Engineer: A tyrosine on a helix near the target's N-terminus faces our nanobody's CDR2. The target is a thioredoxin family protein from Cyclobacterium, possibly just one domain.

Target sequence: MEIMEPLTLKKYLNENPAVLIYFFGEGCGVCQVLYPKIKKLITDEFPKIDLLKLDAGHHLKLAAQLRMLSVPGILLFMEGKEVFRSNGLVSITDIQAQIARPYGFLYGE

Starting nanobody: QVQLQESGGGLVQAGGSLRLSCAVSGITIRNESVYWYRQAPGKQRELVAIIGSRGGTTYADSAKGRFTISRDNTKNTVYLQMDNLKPEDTAVYYCNANDDTGSYWGQGTQVTVSS

Structure prediction before any mutation:
Amino acid sequence: MEIMEPLTLKKYLNENPAVLIYFFGEGCGVCQVLYPKIKKLITDEFPKIDLLKLDAGHHLKLAAQLRMLSVPGILLFMEGKEVFRSNGLVSITDIQAQIARPYGFLYGE
Amino acid sequence: QVQLQESGGGLVQAGGSLRLSCAVSGITIRNESVYWYRQAPGKQRELVAIIGSRGGTTYADSAKGRFTISRDNTKNTVYLQMDNLKPEDTAVYYCNANDDTGSYWGQGTQVTVSS
Repeated sequence: MEIMEPLTLKKYLNENPAVLIYFFGEGCGVCQVLYPKIKKLITDEFPKIDLLKLDAGHHLKLAAQLRMLSVPGILLFMEGKEVFRSNGLVSITDIQAQIARPYGFLYGE
Repeated sequence: QVQLQESGGGLVQAGGSLRLSCAVSGITIRNESVYWYRQAPGKQRELVAIIGSRGGTTYADSAKGRFTISRDNTKNTVYLQMDNLKPEDTAVYYCNANDDTGSYWGQGTQVTVSS
């Protein structure tokens, strides 16, 4: 079932300066463990990033267009452009470092 | 025990307004994104509006300029204000929230717009 058209998400990404998309799937234990850590990281250290959590199984066309082959998927967009992605196999510290640089450029030092 | 309860639907004449509410219990939506969808008979469920964790919003083209999504984190509730309603807005409206523990949907509220 296609629940969200990819064009609608593209509008969201263009209309909001910084968006992190977290893709999860039903029955994904790693997704359940990782998401609270990502949410806390964004809330505490990158509060201007808008966080979306989307079920990859309900957004198959969107996931295919983003070339999201597995879950979890973490994609950061700034000013409508993808600046970072991760499958969650790297440490939260590495993810933090990858977000911090483009975040600093967008919002100042 | 997660529950999403939509309310505020009903029968309204074209040009009228309705305000839908999605009251959430069992999870906290404060730092989560929340979505409104709708499904007309014989059609696929389609996104109507997004509200992100920081308050960013967007709307499907069919809703832009007429609908407004908003949230009240202290009431753990999301709203959809629907103005200038048209017969083609007739559908069951659903809210969706996704948190640490899963993806949750309400049972929906019927909106019927007569010409």

Analyst: That is the target's Tyr12. Numbering runs sequentially along each chain, without an antibody scheme. Every structure and outcome here is a computed prediction, not a measurement.

Engineer: Will the target be bound less tightly with glycine in place of the binder's Asn31 and aspartate in place of Glu32?

Analyst: No, more tightly, by prediction, making this the best design so far. In CDR1, Gly31 largely gives up asparagine's contact with target Lys39. The shorter Asp32 keeps the salt bridge to that lysine and the hydrogen bond to target Tyr35, and lies closer against Lys39. Neither substitution can be credited alone.

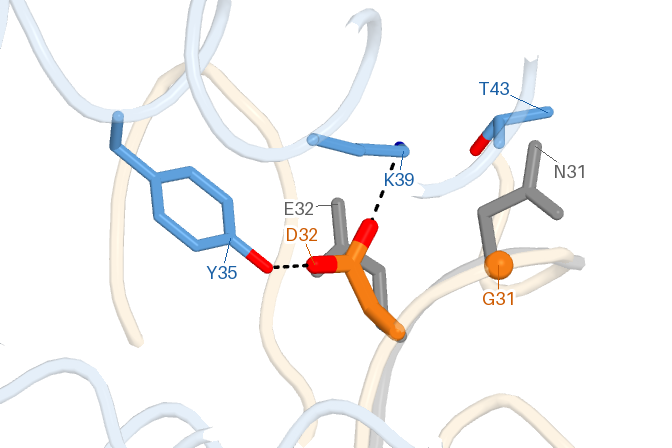
Gly31 and Asp32 near target Tyr35 and Lys39, with old side chains gray, new ones orange and target residues blue. Throughout, dashed lines are the polar contacts of just the one model drawn; some don't hold up in repeat predictions, and the text doesn't count them.

Engineer: True or false: aspartates in place of Asn98 and Ser103 make a weaker binder.

Analyst: True, it is predicted to become far weaker. These CDR3 residues rested against target Lys53 and Phe24 respectively, and the mutant has no reliable docked structure. Added negative charge near the aromatic ring and target Asp55 may be responsible.

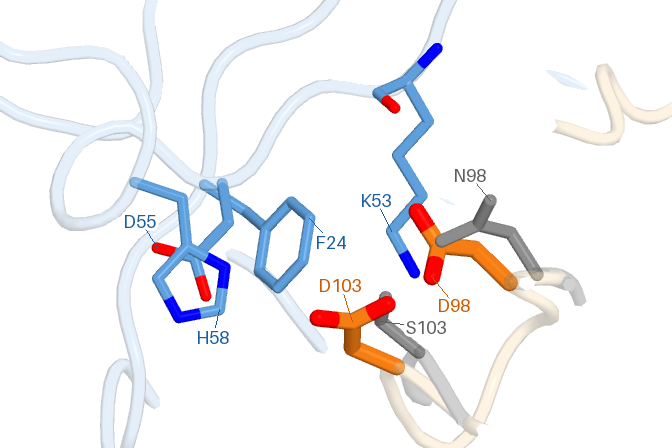
Asp98 and Asp103 with target Phe24, Lys53 and Asp55.

Engineer: Should glycine in place of Thr58 be considered a gain-of-binding substitution?

Analyst: Yes, it gains predicted binding and becomes the best design so far. Threonine leaned on target Tyr12 and hydrogen-bonded to Glu15, while glycine only grazes Tyr12. Binder Lys64 now forms a salt bridge with Glu15, and Gly56 a backbone hydrogen bond with target Asp50. Removing the side chain may let CDR2 settle better.

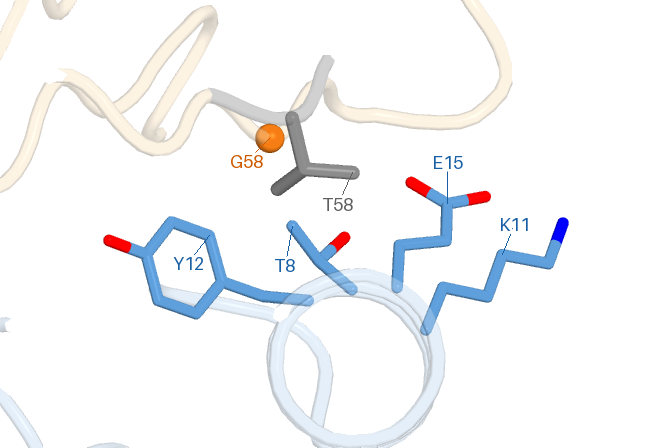
Glycine replacing Thr58 near target Tyr12 and Glu15.

Engineer: Give a verdict on lysine in place of Arg54 with proline in place of Gly56: tighter, looser or the same?

Analyst: About the same in the prediction, so neither is kept. Lysine, also long and positive, still lies along target Pro47 and Asp50, hydrogen-bonding to the backbone of Ile49 instead of Pro47. Proline loses the backbone bond to Asp50 but nestles against Tyr12 and Asn16, perhaps an even trade.

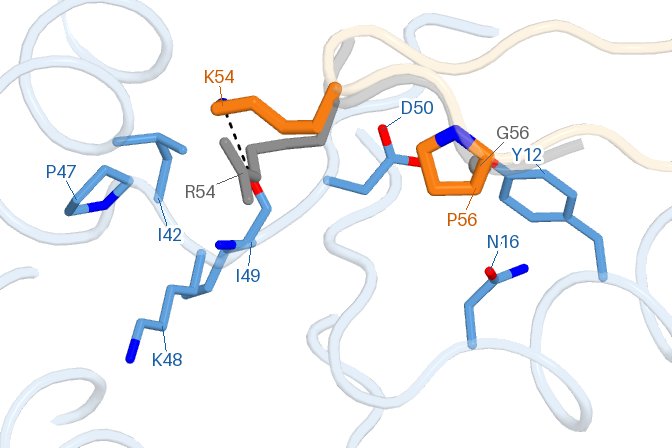
Lys54 and Pro56 among target Tyr12, Asn16, Pro47 and Asp50.

Engineer: Does serine in place of Val34, with aspartate in place of Thr101, do anything to binding?

Analyst: Yes, it strengthens predicted binding, and this is now the best design so far. CDR1 position 34 has no lasting target contact either way, and Asp101 in CDR3 merely brushes target Gln32 and Lys53. The contacts don't explain the gain.

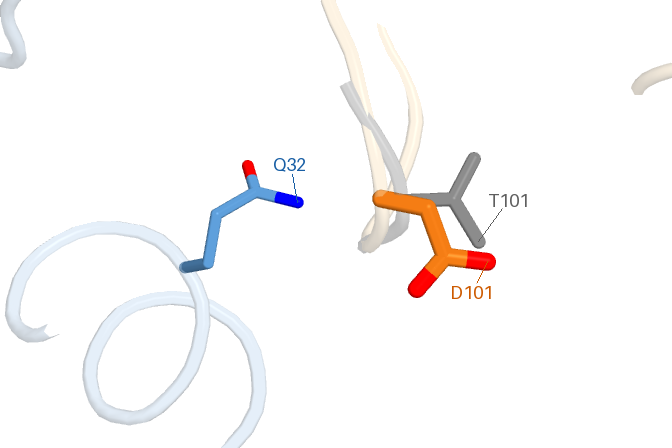
Aspartate replacing Thr101 near target Gln32.

Engineer: Does phenylalanine in place of Gly52 compromise recognition of the target?

Analyst: Yes, predicted recognition is severely compromised, with no dependable binding arrangement. This CDR2 glycine sits just off target Tyr12 and the strand from Asp50 to Leu52. A large ring probably cannot fit there.

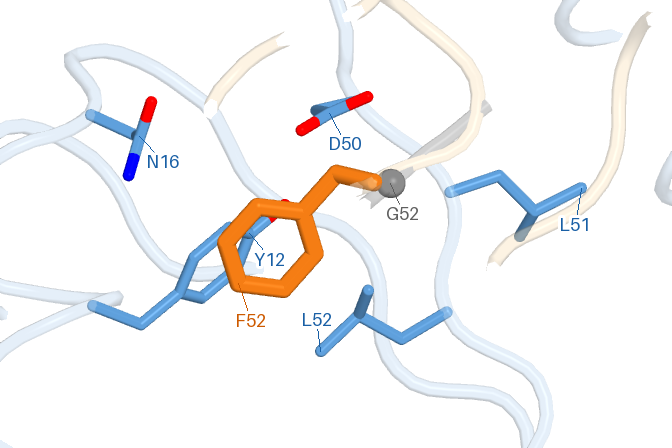
Phenylalanine replacing Gly52, laid onto the earlier design's pose beside target Tyr12, Asp50, Leu51 and Leu52.

Engineer: Will the target be bound less tightly with serine in place of Gly58 and aspartate in place of Ser103?

Analyst: Yes, far less tightly, by prediction, although serine adds hydrogen bonds to target Glu15 and the Tyr12 backbone. Asp103 still meets Phe24 but puts like charge near target Asp55, and binder Gly102 loses its backbone bond to Lys53. Repulsion, a side chain at 58, or both could be at fault.

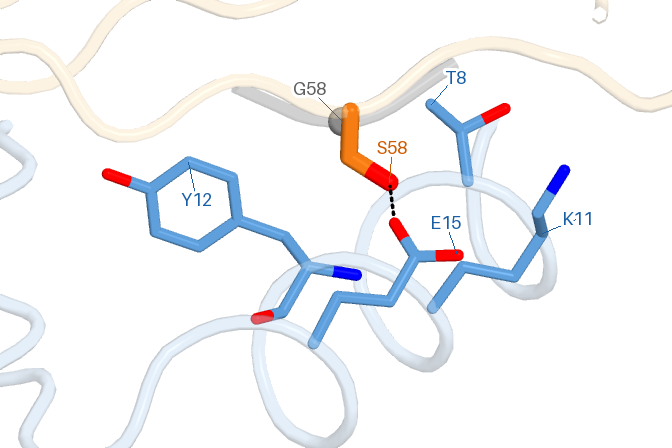
Serine replacing Gly58 near target Tyr12 and Glu15.

Engineer: True or false: glutamate in place of Asp32 and threonine in place of Gly58 make a weaker binder.

Analyst: True, modelled binding weakens. Both restore starting residues. Glu32 keeps the bonds to target Tyr35 and Lys39. Thr58 regains Tyr12 and Glu15, but binder Ile50 loses touch with target Leu9 and Leu52. That fits the earlier preference for glycine at 58, though glutamate may contribute.

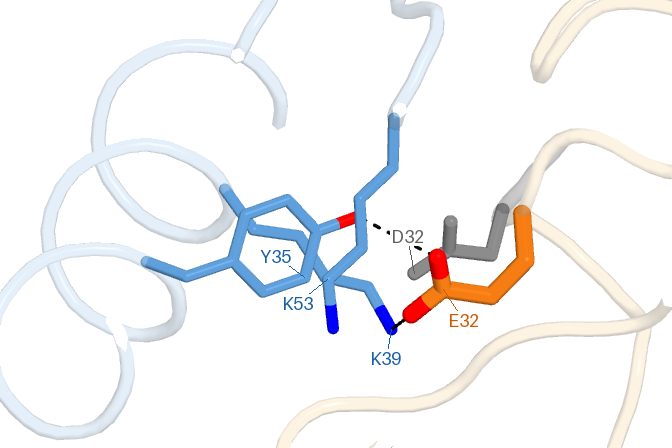
Glutamate replacing Asp32 beside target Tyr35 and Lys39.

Engineer: Should serine in place of Gly56, with phenylalanine in place of Gly58, count as a gain of binding?

Analyst: No, it loses a great deal of predicted binding. Serine adds hydrogen bonds to target Tyr12 and Asp50, and phenylalanine presses against Leu9 and Tyr12. However, binder Ile50 loses Leu9, and Thr57 loses its backbone bond to target Asn16. The ring may displace its neighbours, but its effect isn't isolated.

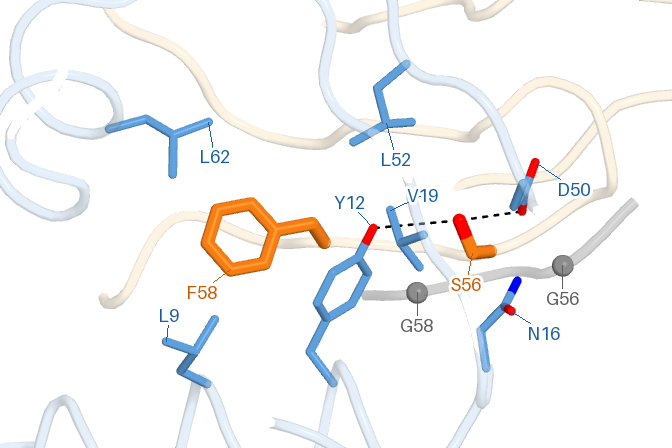
Ser56 and Phe58 with target Leu9, Tyr12 and Asp50.

Engineer: Your verdict on serine in place of Tyr59: tighter, looser or the same?

Analyst: The same, as computed, and it isn't carried forward. Either residue at this CDR2 position only skims target Thr8 and Lys11, so the ring seems dispensable.

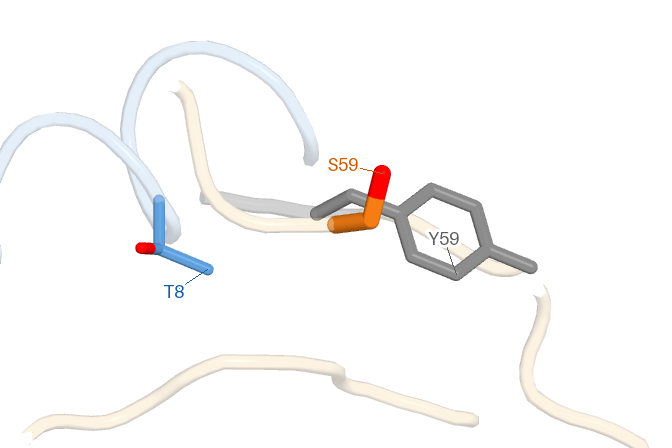
Serine replacing Tyr59 near target Thr8.

Engineer: Does histidine in place of Gly56 do anything to binding?

Analyst: Not really, it is predicted to be neutral, so glycine stays. Histidine lies against target Tyr12, Asn16 and Asp50 and hydrogen-bonds to Asn16. The backbone bonds from position 56 to Asp50 and from Thr57 to Asn16 disappear, so gains and losses may cancel.

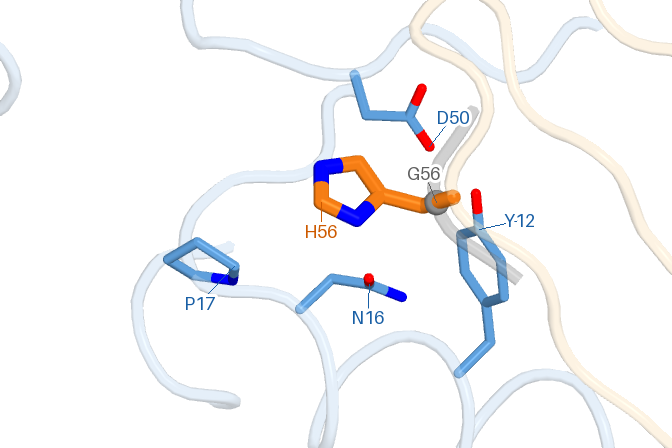
Histidine replacing Gly56 among target Tyr12, Asn16 and Asp50.

Engineer: Does asparagine in place of Gly55 compromise recognition?

Analyst: No, predicted recognition is essentially unaffected, and the best design so far stands. Both residues hardly reach target Asp50, suggesting that this part of CDR2 has room to spare.

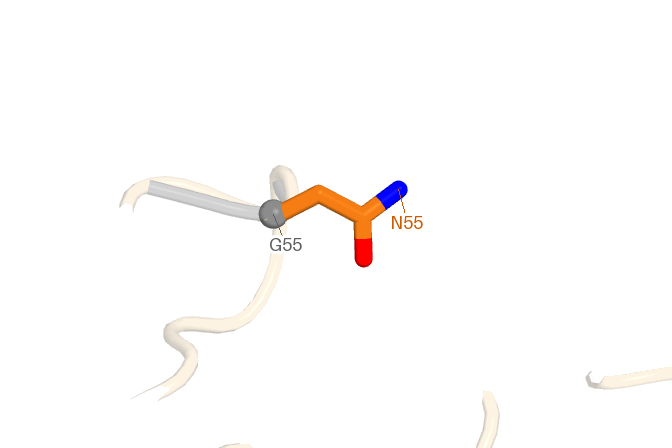
Asparagine replacing Gly55, with no target residue close enough to draw.

Engineer: Will the target be bound less tightly with isoleucine in place of Asp101?

Analyst: No, about equally tightly in the prediction, and aspartate stays. Isoleucine makes the same glancing contact with target Gln32 and Lys53. The charge seems unnecessary, hinting that Ser34, or simply losing Thr101, lay behind the earlier gain.

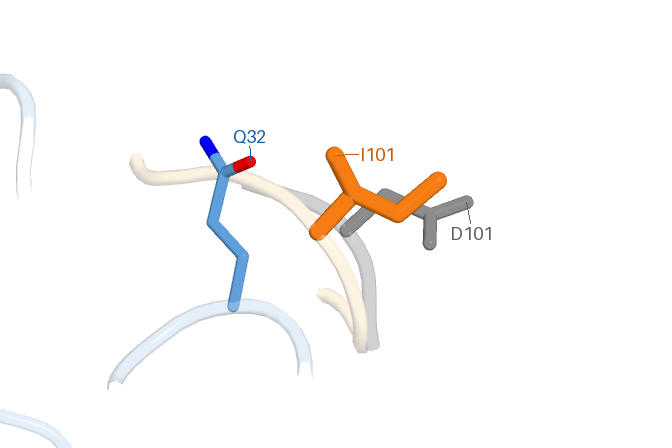
Isoleucine replacing Asp101 near target Gln32.

Engineer: True or false: tyrosine in place of Asp99 and serine in place of Asp100 make a weaker binder.

Analyst: True, it is expected to be weaker. In CDR3, Tyr99 keeps the backbone bond to target Lys53. Ser100 still touches Pro36 but, being uncharged, loses the salt bridge to Lys39. That is a plausible cause, though Gly102 also loses its bond to Lys53.

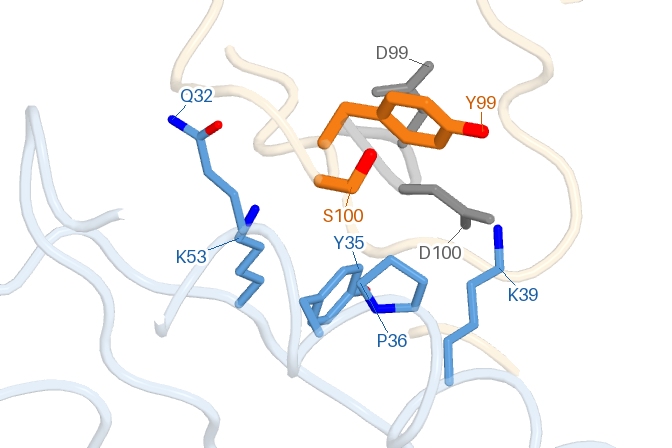
Tyr99 and Ser100 with target Pro36, Lys39 and Lys53.

Engineer: Should proline in place of Gly52, with alanine in place of Gly58, be considered a gain of binding?

Analyst: No, predicted binding falls sharply. Both new side chains bear on target Tyr12, which the glycines only approached. Binder Ser53 loses its backbone bonds to target Asp50 and Leu51, and Ser33 loses Leu52. Added bulk or proline's rigidity may pry CDR2 off that strand.

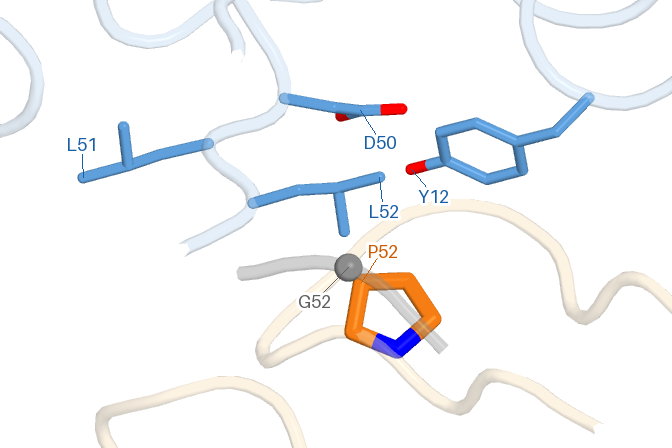
Proline replacing Gly52 beside target Tyr12, Asp50 and Leu51.

Engineer: Your verdict on serine in place of Thr57 with isoleucine in place of Asp99: tighter, looser or the same?

Analyst: Looser, by prediction. Ser57 preserves the backbone bond to target Asn16. Ile99 loses its backbone bond to Lys53, as does Gly102, and binder Asp100 slips off target Pro36. Both mutants replacing Asp99 do worse, so it may help shape CDR3, but neither changes it alone.

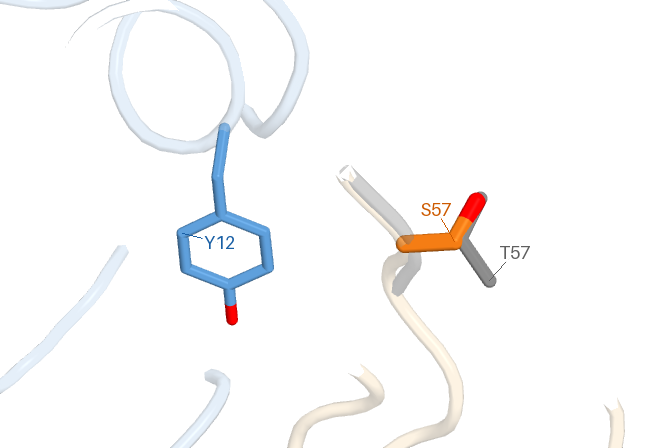
Serine replacing Thr57 near target Tyr12.

Engineer: Which design is best overall?

Analyst: The one carrying Gly31, Asp32, Ser34, Gly58 and Asp101. Its modelled interface is confident, and its predicted binding is far better than the starting nanobody's.

Final sequence: QVQLQESGGGLVQAGGSLRLSCAVSGITIRGDSSYWYRQAPGKQRELVAIIGSRGGTGYADSAKGRFTISRDNTKNTVYLQMDNLKPEDTAVYYCNANDDDGSYWGQGTQVTVSS

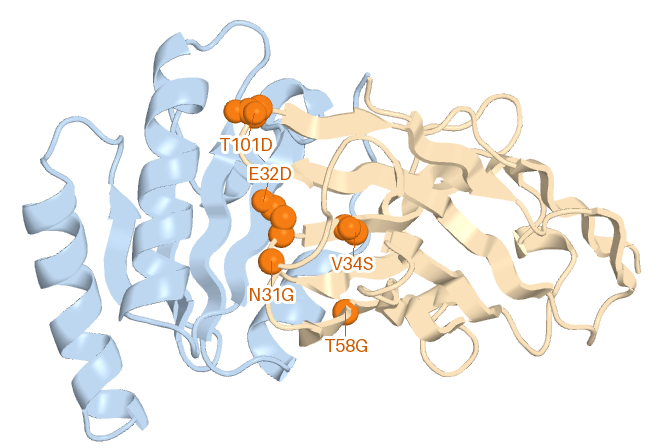
The final complex, target pale blue and binder pale orange, with side chains that differ from the start as orange spheres.

Engineer: What does this target want from a binder?

Analyst: The predictions favor close hydrogen bonding to the target's Asp50 to Lys53 stretch, through binder Ser33, Tyr35, Ser53, Arg54 and the CDR2 and CDR3 backbones. Hydrophobic binder Ile50 and Leu47 cover the Thr8 to Tyr12 helix and its surroundings. Acidic residues at binder positions 32 and 100 suit target Lys39, while framework Asp61 and Lys64 pair with target Lys11 and Glu15.

They also favor glycine at binder positions 52 and 58, beside Tyr12, and Asp99 is worth keeping. Positions 55, 56, 59 and 101 tolerate the single substitutions tried. Avoid side chains that crowd Tyr12 from 52 or 58, even when they add contacts, and be wary of negative charge at 103, near target Asp55.